The target is the head-to-tail stopper from Streptomyces, or possibly one domain of it: MTVTIWLDGRQTQRCGESFRPGDVVEWQVVEADAEDDADVVGAGRAADIDFREERHGGAGEEGASIRVKAEAVVEVHCRYEVAGDGVGYPVPGSTELVSVERADGWAAERPGATFRGYLVAAEPVAG

The starting binder is a nanobody, numbered sequentially along its chain: EVQLVESGGGVVQPGGSLRLSCVASRISLSETSMAWYRQTPGNQRDWLATITRKGRIFYADSVKGRFTVSRDNAKNTVYLQMNSLRPEDTALYYCRDFLFGYWGQGTLVTVSS

All structures and changes in binding described here are predicted, not measured.

In the binder's CDR2, F58 rests against the target's M1, T2, V3 and P124. Is F58→E a good idea or a bad idea for binding? A bad idea; predicted binding drops. The variant cannot be placed reliably on the target. This patch is largely nonpolar, so a charged carboxylate probably suits it poorly.

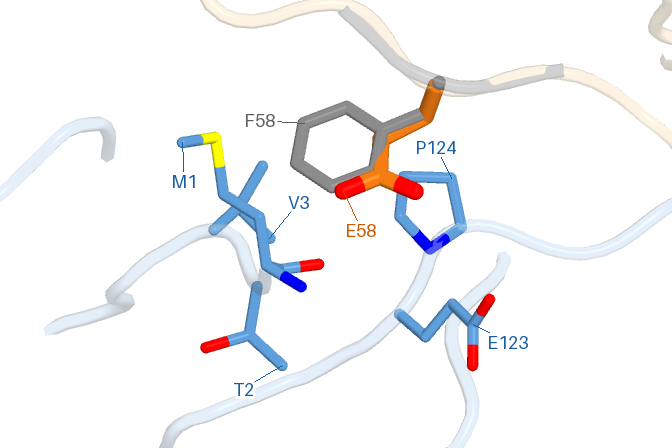
F58→E overlaid on the starting pose near target M1, T2, V3 and P124, with the old side chain gray, the new one orange and target residues blue. Throughout, dashed lines are the polar contacts of just the one model drawn; some don't hold up in repeat predictions, and the text doesn't count them.

The binder's S33, in CDR1, hydrogen-bonds to target E31 through both backbone and side chain, and touches target F51. If we introduce S33→R, does binding go down? Yes, it is predicted to drop. No dependable binding mode emerges. Arginine could in principle pair with E31, but it may be too long for the space serine occupies.

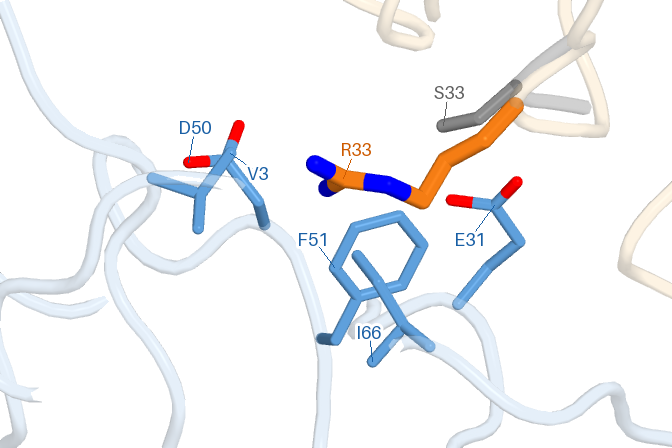
S33→R overlaid on the starting pose, with target E31, D50 and F51.

In CDR3, the binder's G101 shares a backbone hydrogen bond with target G63. Is the effect of G101→Y on affinity positive, negative or null? Negative, in the prediction. The arrangement of the complex becomes uncertain. Glycine allows close approach and unusual backbone angles, and a bulky ring plausibly interferes with both.

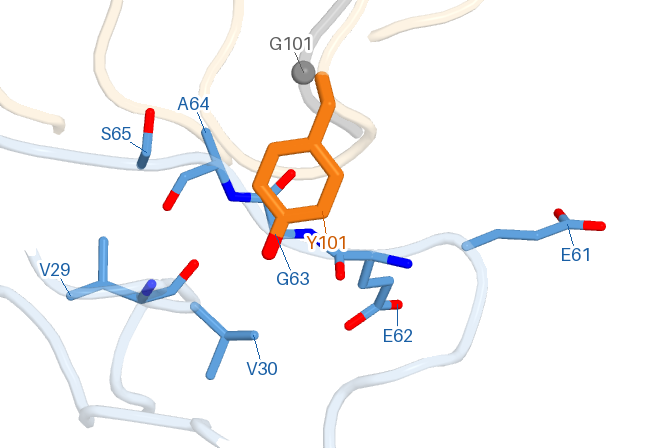
G101→Y overlaid on the starting pose, with target E62, G63, A64 and S65.

Also in CDR3, the binder's F98 lies against target F51, A64 and I66. Is there any binding benefit from F98→W? None; it is a predicted liability. The modelling yields no trustworthy complex. Tryptophan keeps the aromatic character, but its fused rings may be too broad for this hydrophobic spot.

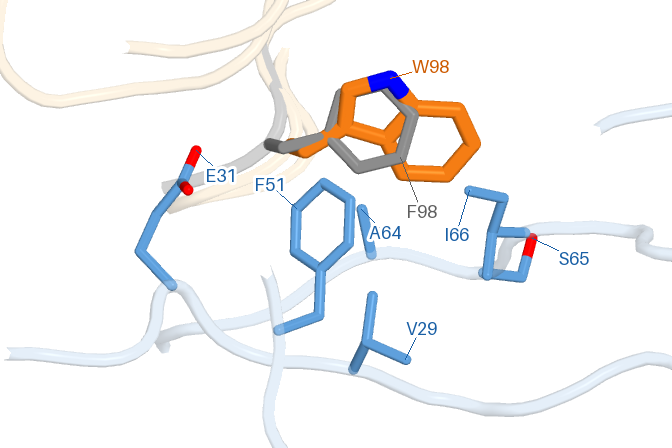
F98→W overlaid on the starting pose, with target F51, A64 and I66.

This step returns to the binder's F58 and its contacts with target M1, T2, V3 and P124. How would you characterise the outcome of F58→W? Impaired binding is predicted. The variant's position on the target is unclear. A larger ring may not fit between the target's N-terminus and P124.

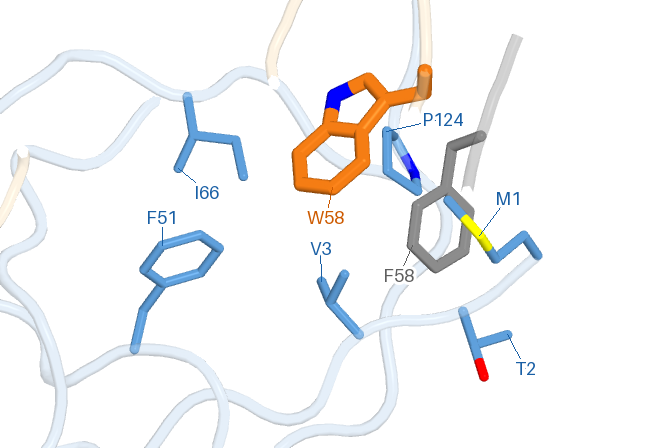
F58→W beside target M1, T2, V3 and P124.

Glycine would remove the binder side chain that covers those same target residues. Is F58→G expected to increase affinity? No; little change is expected, and the starting design stays the current lead. G58 only grazes target M1, while the binder's framework residue R45 gains a backbone hydrogen bond with target G127. That bond may offset the lost packing, though the contacts do not fully explain why losing the ring costs so little.

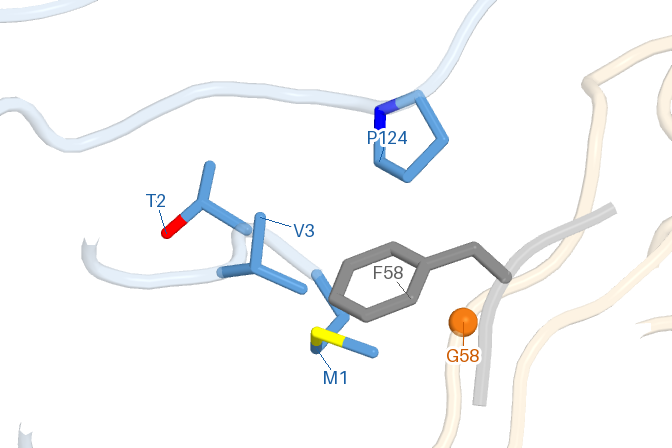
F58→G beside target M1, T2, V3 and P124.

Valine offers a smaller hydrophobic group where the binder's F98 meets target F51, A64 and I66. Is F98→V a good idea or a bad one? A bad one, as computed binding falls. No reliable docking is found. A short, branched side chain probably cannot reach across the surface that the ring covers.

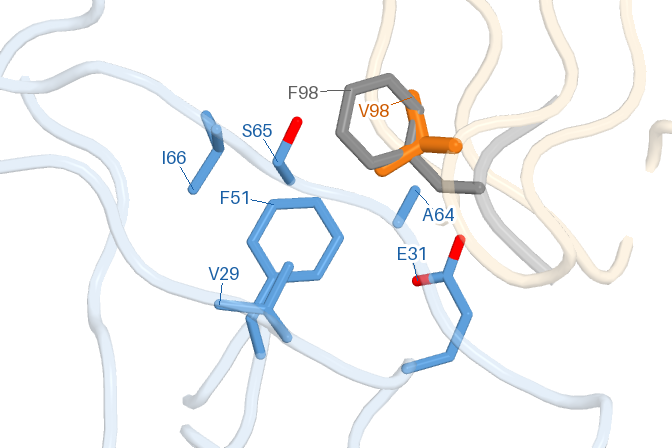
F98→V overlaid on the starting pose, with target F51, A64 and I66.

Aspartate would put a short acid in place of the binder's ring over target M1, T2, V3 and P124. So if we introduce F58→D, does binding go down? Yes, the prediction is weaker, and the binding mode is again unresolved. Since glycine is tolerated and both acids are not, the likely problem is the added charge more than the missing ring.

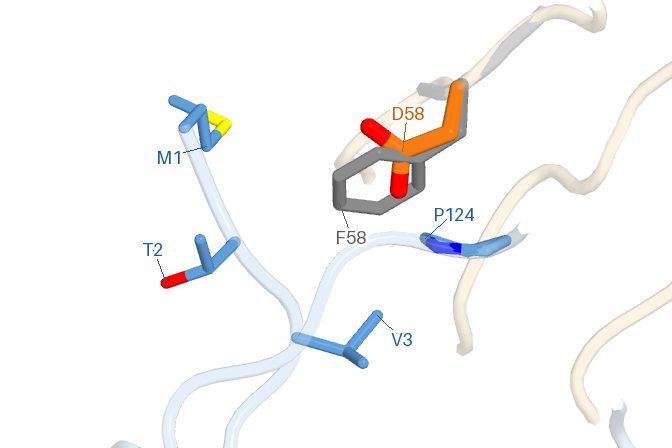
F58→D overlaid on the starting pose, with target M1, T2, V3 and P124.

In CDR2, the binder's R56 touches target M1 and forms a salt bridge with target D50. Is the effect of R56→K positive, negative or null? Strongly positive in the prediction, and this variant becomes the current lead. K56 keeps both interactions, fits against D50 and adds a hydrogen bond to the backbone of target T2. Elsewhere, the binder's R53 gains a salt bridge with target E31 and its F98 reaches target V29, while its R96 loses a hydrogen bond to the backbone of target S65. Lysine's compact charged tip may fit between T2 and D50 better than arginine's broad one, letting the neighbouring loops settle.

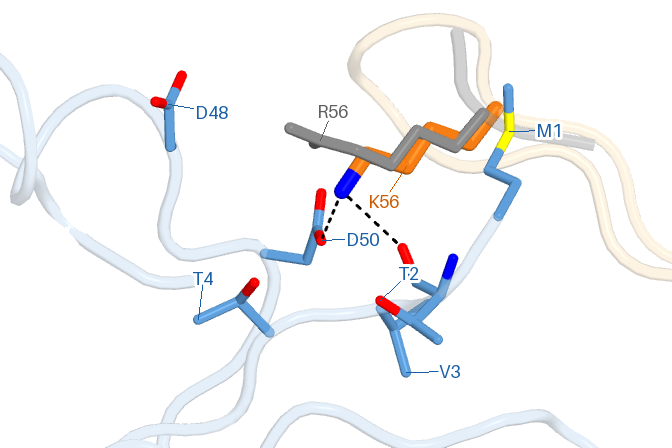
R56→K beside target M1, T2 and D50.

With K56 carried forward, the binder's F98 contacts target V29, F51, A64 and I66. Any binding benefit from F98→M? None; the predicted loss is large. The variant has no convincing placement on the target. Methionine is hydrophobic but flexible, and together with the valine and tryptophan results this suggests that the site needs a flat ring of about phenylalanine's size.

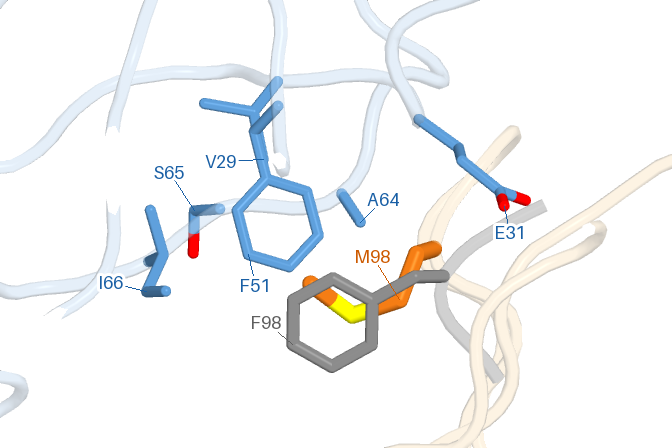
F98→M beside target V29, F51, A64 and I66.

The binder's L99, in CDR3, contacts the target through a backbone hydrogen bond with G63. What is the binding outcome of L99→R? Improved binding is predicted, and the current lead now carries both K56 and R99. The arginine lies along target E31 and forms a salt bridge with target D33. The binder's F98 gains a backbone hydrogen bond with E31, and its K54 gains contact with target D48 and a salt bridge with target D50. Binder positions 99 and 101 both give up their backbone bonds to G63. The likely advantage is that a long, positive side chain can engage an acidic stretch that leucine leaves unused.

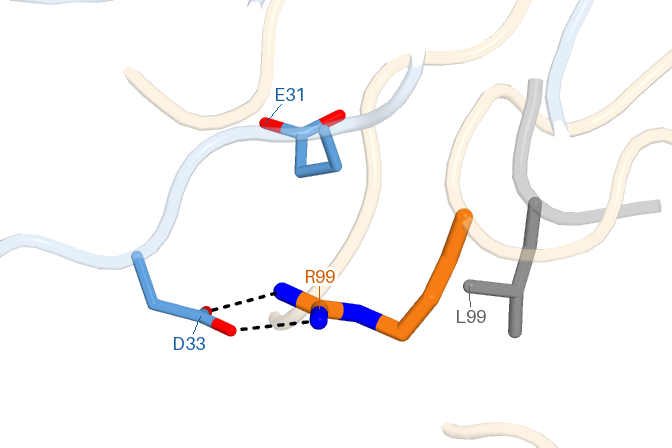
L99→R beside target E31 and D33.

In this lead, the binder's F58 still covers target M1, T2, V3 and P124. Is F58→M expected to increase affinity? No; a decrease is expected. M58 touches the same residues. The binder's D46 and R96 gain hydrogen bonds to the backbones of target G127 and S65 respectively, while its F100 loses a backbone bond with target G63. These mixed shifts do not clearly explain the decline.

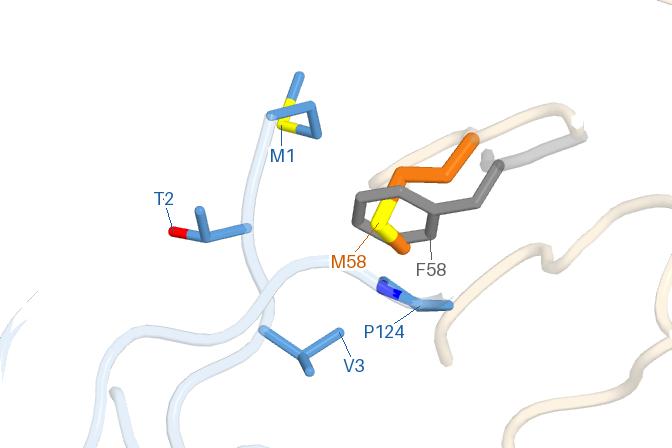
F58→M beside target M1, T2, V3 and P124.

The current lead retains that backbone hydrogen bond between its F100 and target G63. Is F100→Y a good idea or a bad idea? Neither, really; predicted binding holds about steady, and the lead keeps F100. Y100 makes the same bond, and the binder's R99 also bonds to G63 through its backbone. Because the contact uses the main chain, an extra hydroxyl on the ring probably matters little.

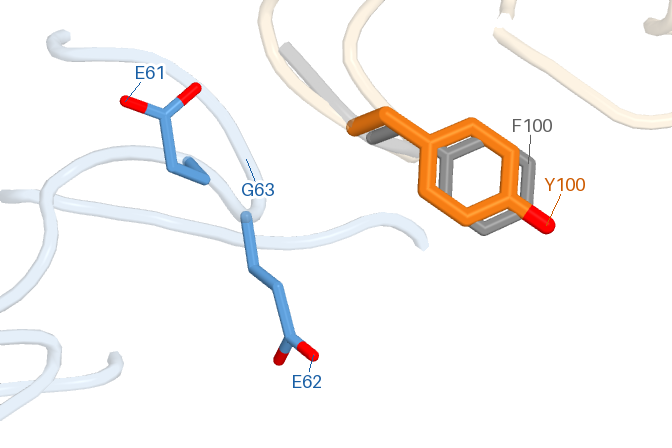
F100→Y beside target E61, E62 and G63.

Leucine is another nonpolar option for the binder's F58, against target M1, T2, V3 and P124. If we introduce F58→L, does binding go down? Yes, modelled binding drops. L58 no longer reaches P124. The binder also loses W47's contact with target A126, R53's salt bridge with target E31 and K54's contact with target D48, although its R45, K54 and R96 gain hydrogen bonds to the target backbone. Since glycine is tolerated in the starting design, lost packing alone is an unlikely explanation; leucine may nudge the whole interface into a poorer fit.

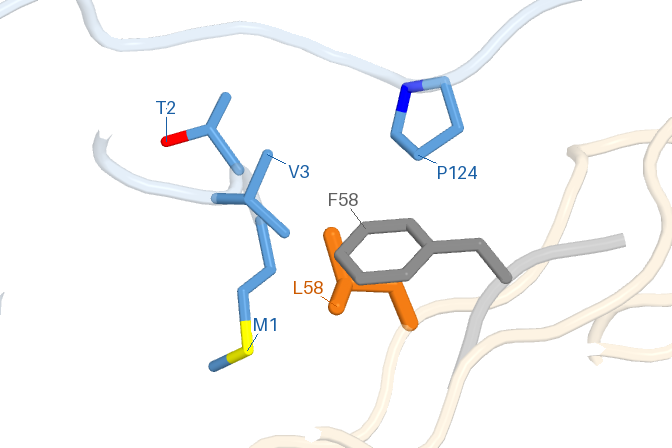
F58→L beside target M1, T2, V3 and P124.

The binder's S33 still hydrogen-bonds to target E31 through backbone and side chain, and touches target F51. Is the effect of S33→A positive, negative or null? Strongly negative, by prediction. A33 keeps the backbone bond and rests against E31, but the side-chain bond and the F51 contact are gone. The binder's R53 gains a backbone bond to E31, while its K54 loses interactions with target D48, I49 and D50. The serine hydroxyl probably anchors E31 and helps hold nearby CDR2 in position.

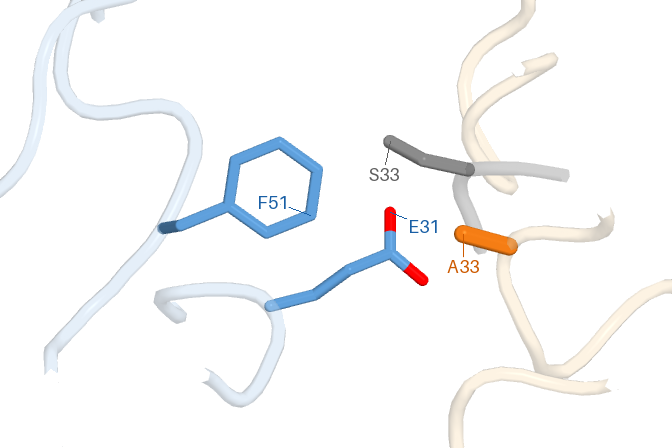
S33→A beside target E31 and F51.

Histidine can also form hydrogen bonds, as the binder's S33 does with target E31 next to F51. Any binding benefit from S33→H? None; it is a large predicted liability. The complex cannot be modelled with any certainty. Taken with arginine and alanine, this suggests that the position needs both small size and a hydrogen-bond donor.

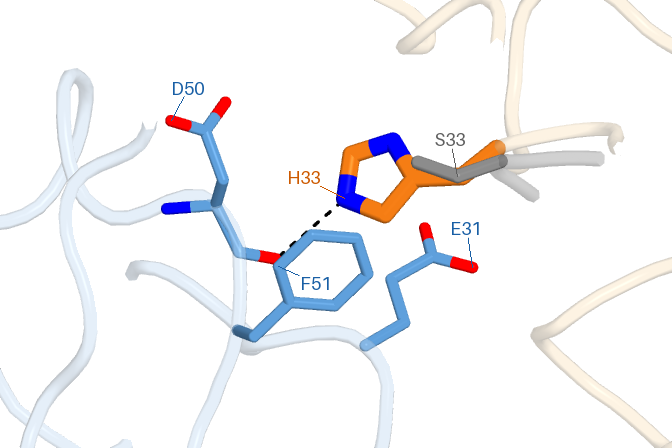
S33→H beside target E31, D50 and F51.

The binder's F98 sits against target V29, F51, A64 and I66, and shares a backbone hydrogen bond with target E31. How would you characterise the outcome of F98→Y? Predicted binding is essentially unchanged, so the lead keeps F98. Y98 preserves all of these contacts. Tyrosine has the same six-membered ring, which appears to be what this site needs, and its hydroxyl finds no evident partner.

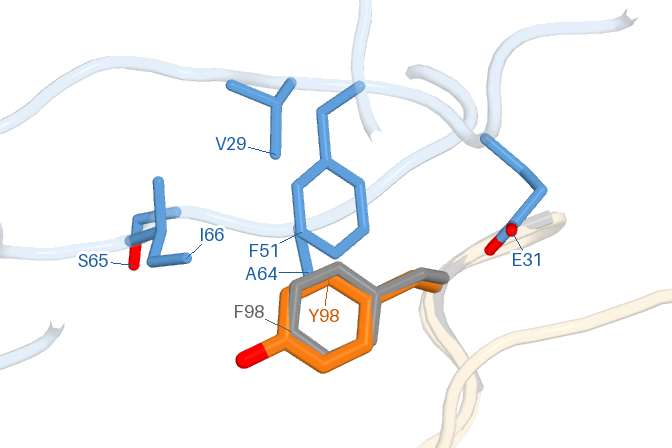
F98→Y beside target V29, E31, F51, A64 and I66.

The best design overall carries R56→K and L99→R, has a confidently modelled interface, and is predicted to bind far better than the starting nanobody: EVQLVESGGGVVQPGGSLRLSCVASRISLSETSMAWYRQTPGNQRDWLATITRKGKIFYADSVKGRFTVSRDNAKNTVYLQMNSLRPEDTALYYCRDFRFGYWGQGTLVTVSS

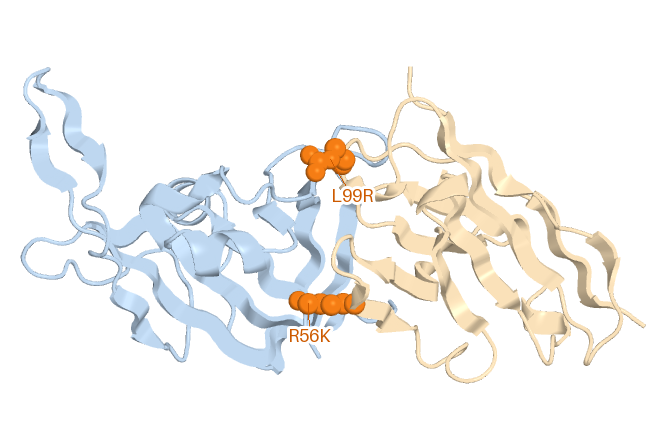
The whole final complex, with the target pale blue, the binder pale orange and the changed side chains, K56 and R99, as orange spheres.

For this target, the predictions favor a binder that brings positive charge to the acidic residues and well-fitted rings to the nonpolar patches. Binder R53 and R99 serve target E31 and D33, while binder K54 and K56 serve target D50, with lysine much preferred to arginine at 56. At binder position 33 they favor serine, small and able to hydrogen-bond to target E31. At 98 they favor phenylalanine or tyrosine against target V29, F51, A64 and I66. Binder W47 covers target P124, V125 and A126, and F58 covers the target's N-terminus and P124, although glycine at 58 does about as well in the starting design. Position 100 binds target G63 through its backbone and accepts phenylalanine or tyrosine.

The predictions argue against enlarging S33 or removing its hydroxyl, against acids, tryptophan, methionine or leucine at 58, against tryptophan, valine or methionine at 98, and against tyrosine in place of G101.